# Fitting a minibinder to the strands of an ATP synthase epsilon chain

How do you get a small protein to hold on to a surface built largely of beta strands, where greasy side chains lie right beside charged ones? Covering the greasy groups releases water, which is favorable. Covering a charge or a backbone amide takes away water it would rather keep, and that costs energy unless the binder supplies a new partner.

Our target is the ATP synthase epsilon chain from Candidatus Desantisbacteria, or possibly one domain of it, and our binder has 66 residues.

Here is the target: MSMDFKLITPERIVAEGQTEMIIAPGNDGELGVLSFHTPILSTLKAGKIQIKQNGNYKEFDIDKGFIEVSENKANILTHRAVEVV

And here is the starting design: MSERERRRYRIILYDENGEELPLDGLRRVADGVYELEVPLPLEDARLFVRMLAKMLGIPVELVPVE

The predicted pose of the binder on its target:
């Protein structure tokens, strides 16, 4: 199962597509988001966000931001995102 | 074509409290008025504005730079 996602900075869409899972650095602890997760709107602290696509993991260092999940879509908004290669 | 990285917008936030917002890169341009440059296509900039307004519960404007 998958969900749509966008990882967005003010300058560009850093990543988008479909994902099996997002692990995000929430202010109250790490958030694990799977497809059809209940609606959530939460702040993120600086840290690593992990996005699983087709059995592969992509990892980004992000600054403070937000994650919104609803209707099987996840939008992640942050000032800066840099892929960890 | 005016998509992707050729369009520039400013997002203007109106927050009388002026306290630390949970997003870096904001620049204060007046008392209770903050701005953020968003060089994204219109549709993505609008998504950005909607998420900010929803999360922060404050008025947010989208203004083209060009």
């Amino acid at each position: 199962m998958s969900m749509d996602f966008k990882l967005i900075t003010p300058e560009r869409i850093v990543a988008e597509g479909q994902t099996e899972m997002i692990i995000a650095p929430g202010n109250d602890g790490e958030l694990g988001v799977l497809s059809f997760h209940t609606p959530i709107l939460s702040t993120l602290k600086a840290g690593k966000i992990q996005i699983k696509q087709n059995g592969n993991y992509k990892e980004f260092d992000i600054d403070k931001g937000f994650i919104e999940v609803s209707e099987n879509k996840a939008n992640i908004l942050t000032h800066r995102a840099v892929e960890v290669v | 074509m005016s998509e992707r990285e050729r369009r520039r917008y400013r997002i203007i936030l109106y927050d009388e409290n002026g306290e630390e917002l949970p997003l870096d890169g904001l620049r204060r341009v007046a008392d209770g008025v903050y701005e953020l440059e968003v060089p994204l296509p219109l549709e993505d900039a609008r998504l950005f504005v909607r998420m900010l307004a929803k999360m922060l519960g404050i008025p947010v404007e989208l203004v083209p730079v060009e």

Every structure and every effect on binding that I describe comes from computation, not from an experiment. A script chooses the substitutions, and each variant is made from, and compared with, the best design so far, which I call the parent.

## Around the binder's loop, helix and strand

We begin with L23->F, and what it produces is weaker predicted binding. This binder loop position trades a leucine for a larger, flat ring. Neither the starting design nor the variant is placed on the target with any certainty, so I have no trustworthy contacts to explain the loss.

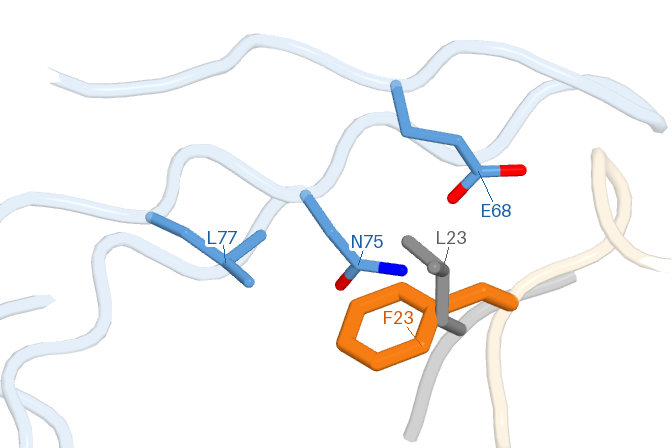
L23->F near target E68, N75 and L77, with the old binder laid onto the new pose, the old side chain in gray, the new one in orange and target residues in blue. Dashes in these pictures mark polar contacts in a single prediction; the discussion ignores those that don't recur across predictions.

Next comes the variant pairing P22->L with K54->R, and the computed verdict is an impaired binder. The loop loses a rigid proline, while the first helix swaps one positive side chain for another. The placement is still uncertain, and we cannot divide the blame.

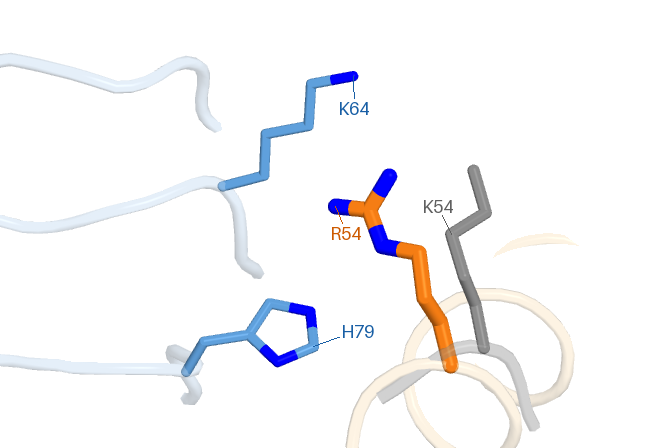
K54->R with target K64 and H79, the old binder superimposed on the new pose.

For binding to the target, D24->Q is predicted to be harmful. Glutamine removes a negative charge from the binder's loop and lengthens the side chain, but without a dependable complex we cannot say which matters.

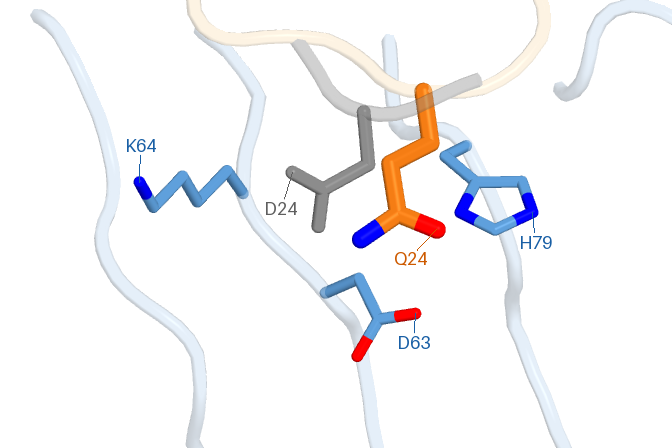
D24->Q alongside target D63, K64 and H79.

Now it is D44->F that we assess, and its modelled binding is weaker than the parent's. An acid on the binder's helix becomes an aromatic ring. The added greasy surface brings no well-defined docking arrangement, and the cause of the loss stays open.

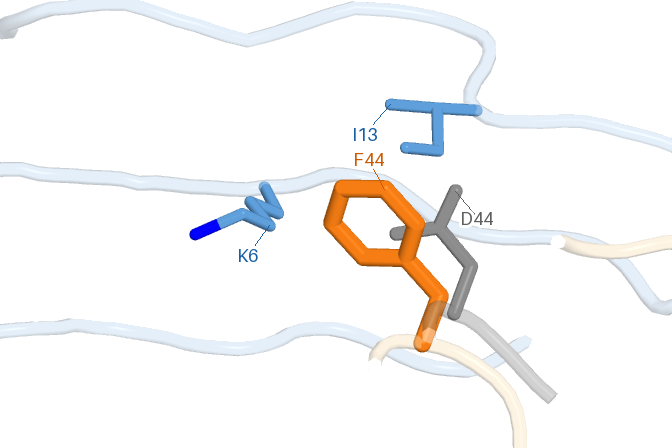
D44->F with target K6 and I13.

Evaluating L21->M together with E37->D suggests poorer predicted binding. Both are conservative substitutions, one in the loop and one in the binder's third strand, and again there is no reliable geometry to interpret. The starting design remains our parent.

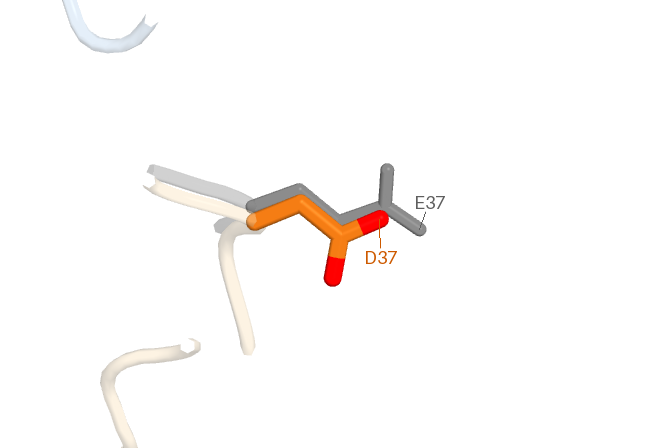
E37->D, with no target residue near enough to be drawn.

## The binder's third strand and target P10

What P39->F produces is far tighter predicted binding, and this variant becomes the parent. We now have a complex we can read, and in it the backbone of binder F39 forms a hydrogen bond with the backbone of target P10.

Why might that matter so much? Proline has no amide hydrogen to donate, and its ring restricts the backbone. Replacing it plausibly lets this strand take up a shape and bonding pattern that suit the target. That is an inference, since we have no dependable earlier structure for comparison.

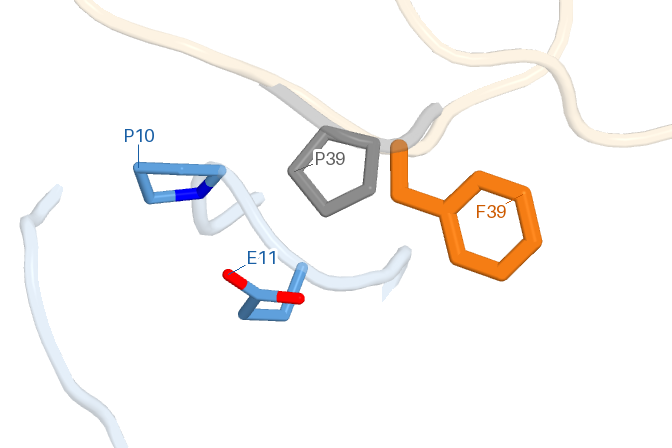
P39->F beside target P10 and E11.

At the same position we try F39->V, and the computed verdict is a poorer binder. The backbone hydrogen bond to target P10 survives, and valine is normally comfortable in a strand. So removing proline seems to be only part of the story. Phenylalanine offers something more, which these contacts do not reveal, and we keep it.

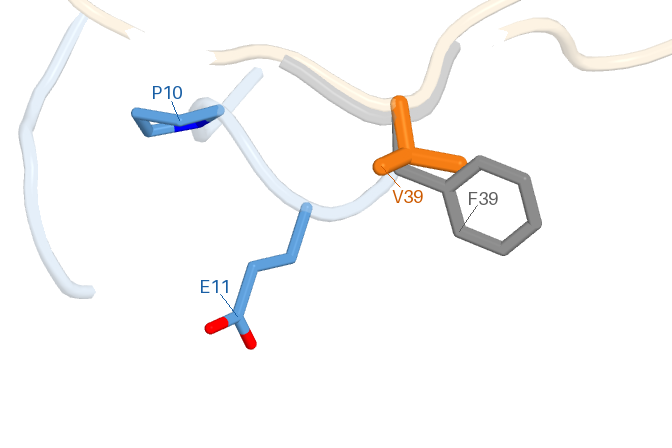
F39->V beside target P10 and E11.

## The helix over target L41 and F66

For binding, K54->R on its own is predicted to make little difference. The binder's lysine rests against target L41 and forms a salt bridge with target E68, and arginine does both as well. Each has a hydrocarbon stalk ending in a positive charge, which probably explains the tie. The parent keeps its lysine.

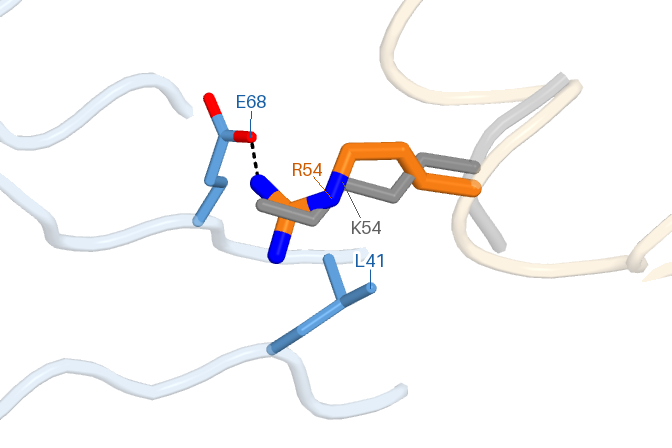
K54->R with target L41 and E68.

One residue along we assess M55->D, and its modelled binding is weaker than the parent's. The methionine lies across target L41, S42, T43 and F66, whereas aspartate only grazes L41 and T43. It is likely too short to cover this patch, and its charge is poorly matched to a leucine and an aromatic ring. We set this variant aside.

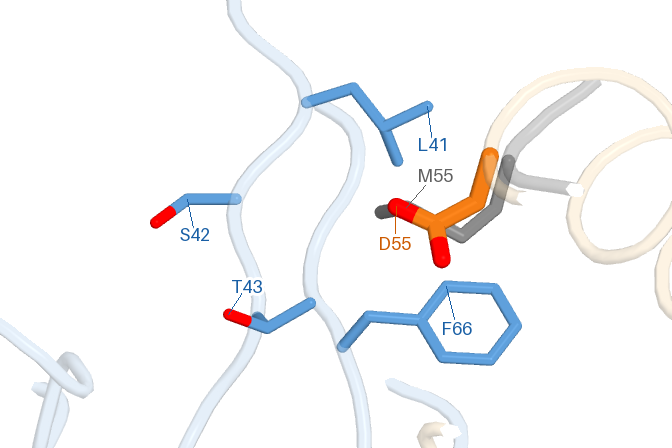
M55->D with target L41, S42, T43 and F66.

The calculation for L52->F together with M55->Y suggests better binding, and both go into the new parent. Binder position 52 touches target F66 before and after. The tyrosine at 55 keeps contact with target L41, T43 and F66, though not S42. Elsewhere, binder L23 picks up target F66 and L77, and binder D44 picks up target I8.

Two binder rings now meet the ring of target F66, and the distant gains suggest that the whole interface settles a little differently. This comparison cannot tell us which substitution earns the credit.

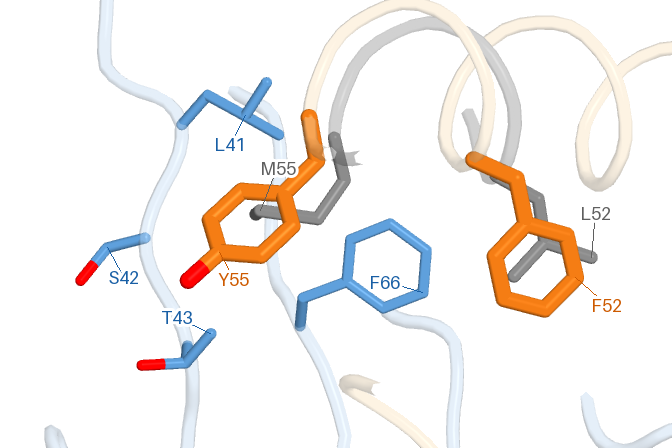
L52->F and M55->Y with target L41, S42, T43 and F66.

## The loop and strand flanking the helix

Back in the binder's loop, what L23->D produces is far weaker predicted binding. The leucine nestles against target F66, L77 and T78. Aspartate gives all of that up and merely brushes target K64. The effects spread, too: binder L21 loses its backbone hydrogen bond to target K64, and binder M51 loses target N75 while gaining target L41.

My reading is that L23 anchors the loop on a hydrophobic patch, where a charge would be costly to bury. Remember that phenylalanine also lost here, although in the poorly placed starting design, so shape may count as well as greasiness. Leucine stays.

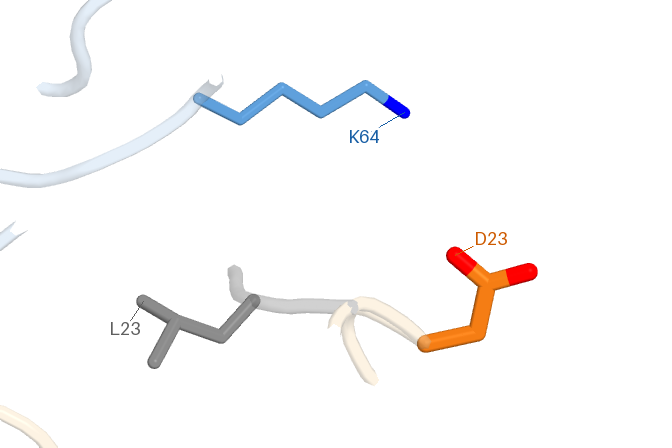
L23->D near target K64, with the old binder overlaid on the new pose.

On the third strand we have L40->V, and the computed verdict is an impaired binder. Leucine fits against target I8, P10 and R12, while valine only skims those residues and T9. Binder L47 gains a contact with target L77, which evidently does not compensate. Both side chains are hydrophobic, but valine is a carbon shorter, so reach is the likely issue. We retain L40.

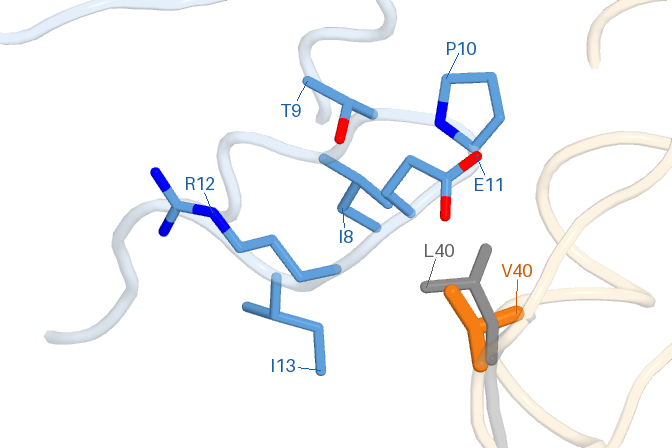
L40->V along the target stretch from I8 to I13.

For binding to the target, E37->F is predicted to be inconsequential. Chemically this is a drastic change, yet both side chains make only glancing contact with target P10. The position seems too peripheral for the difference to register, and the parent stands.

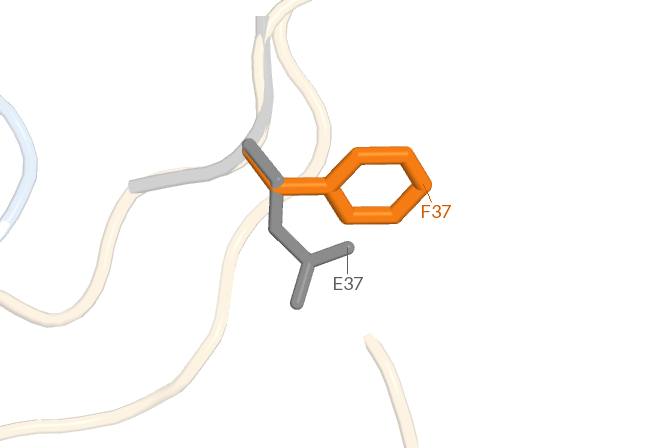
E37->F, with no target residue within drawing distance.

It is D24->T that we assess next, and its modelled binding falls below the parent's. The binder's aspartate sits close to target D63, a like charge, but also lies against target K64 and H79. Threonine removes the repulsion and has a backbone hydrogen bond to H79. However, it gives up that packing, and binder L23 loses touch with target L77.

Glutamine lost at this position too. Both results fit the idea that an acid next to the target's lysine and histidine is worth more than the nearby repulsion costs. D24 is kept.

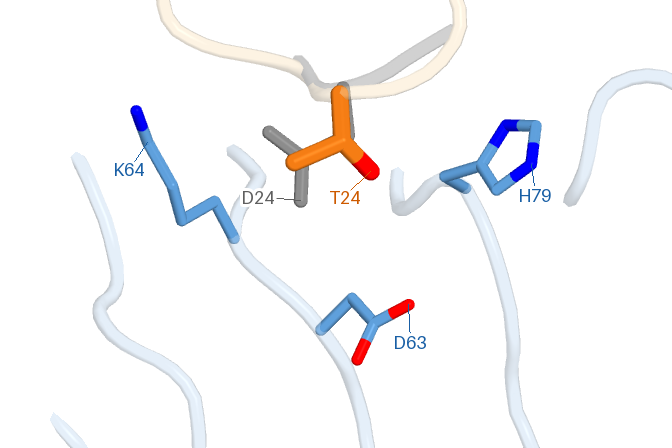
D24->T among target D63, K64 and H79.

## The helix face along the target's strands

The calculation for L47->T suggests better binding, and we carry it forward. Both side chains contact target N75 from the binder's helix, so the contacts alone do not explain the gain. Perhaps a smaller residue with a hydroxyl is a better neighbor for asparagine's polar amide, though I have no new hydrogen bond to point to.

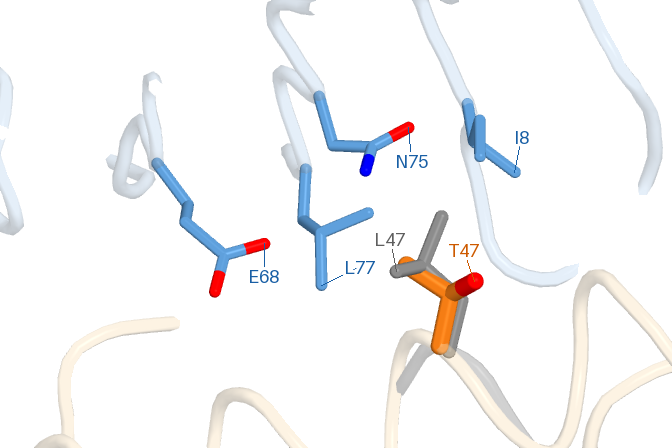
L47->T with target I8, E68, N75 and L77.

What E43->A produces is essentially unaltered predicted binding. The binder's glutamate makes a salt bridge with target K6, and alanine has no lasting contact with the target at all. How can losing a salt bridge cost so little? Such pairs compete with water and often yield little net energy, and alanine suits a helix well. Either could be at work here. The parent keeps E43.

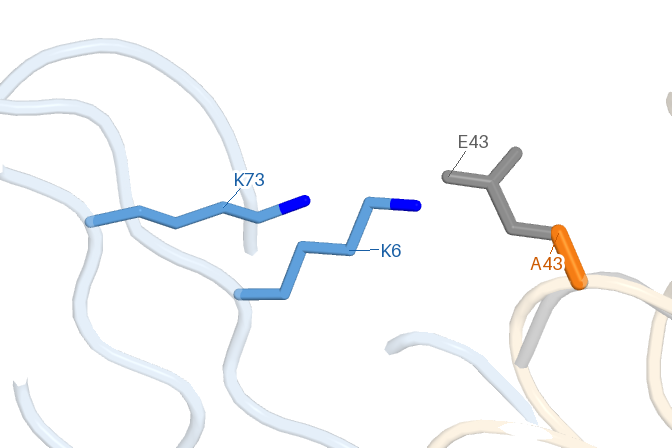
E43->A with target K6 and K73.

Now take G18->A combined with T47->I, where the computed verdict is a weaker binder. Binder position 18, in a loop, makes no persistent target contact either way. Isoleucine at 47 keeps target N75 and adds target I8. Meanwhile the binder's loop contacts shift: P22 gains target T43 and L23 gains target H79, but L23 loses target F66 and L77, and L21 loses its backbone hydrogen bond to target K64.

A dislodged loop could account for the result. It might stem from losing a flexible glycine or from extra bulk on the helix, and we cannot separate the two. Neither is adopted.

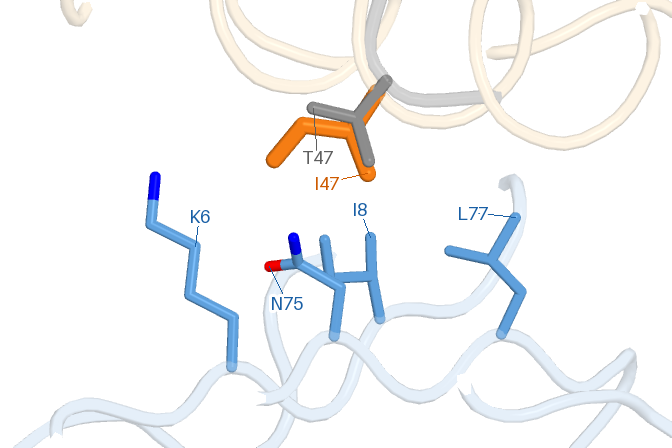
T47->I with target K6, I8, N75 and L77.

For binding, the reversion Y55->M is predicted to be harmful. Methionine touches target L41, T43 and F66, as tyrosine does, and regains S42, while binder L23 adds target H79. Touching more residues, you see, need not mean a better fit. The broad, rigid ring may simply cover this patch better than a flexible chain. This variant isolates a benefit of Y55 in the current parent, so it stays, while the separate contribution of binder F52 remains unknown.

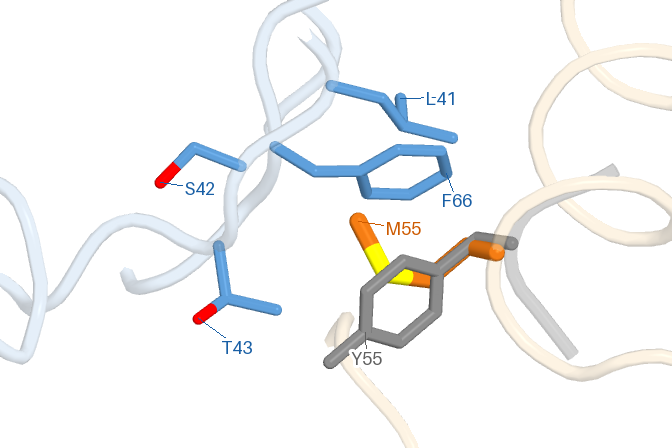
Y55->M with target L41, S42, T43 and F66.

## The whole interface

The best design overall carries P39->F, L47->T, L52->F and M55->Y. It is predicted to bind far better than the starting design, and its interface is modelled with confidence.

Here is its sequence: MSERERRRYRIILYDENGEELPLDGLRRVADGVYELEVFLPLEDARTFVRMFAKYLGIPVELVPVE

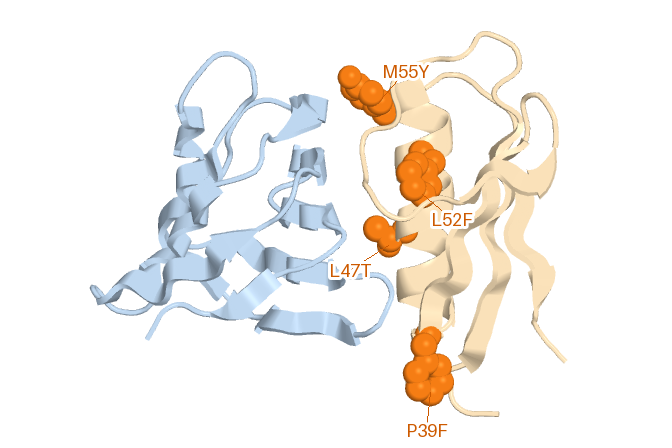
The whole final complex, with the target in pale blue, the binder in pale orange and the side chains that differ from the start as orange spheres.

So what does this target want from a binder? Around target P10, the predictions favor a strand that can form a backbone hydrogen bond, with phenylalanine at binder position 39 preferred to proline or valine. Next door, position 40 does better with leucine's reach toward target I8, P10 and R12.

Around target F66, they favor hydrophobic cover from two directions: leucine at 23 from the binder's loop, and tyrosine at 55, accompanied by F52, from its helix. Binder F48 and M51 lie across the target's strands and both touch target L77, though neither was varied. Backbone hydrogen bonds from binder L21 and P22 to target K64 and G65 appear to secure the loop.

Among the polar positions, they favor threonine at 47 beside target N75, and aspartate at 24, which forms a salt bridge with target K64 in the final model. Lysine and arginine serve about equally at 54, opposite target E68, and binder positions 37 and 43 tolerate the substitutions tried.

What the predictions advise against is putting an acid at binder position 23 or 55, shortening the side chain at 40, returning proline to 39, or making changes that draw L23 away from target F66 and L77.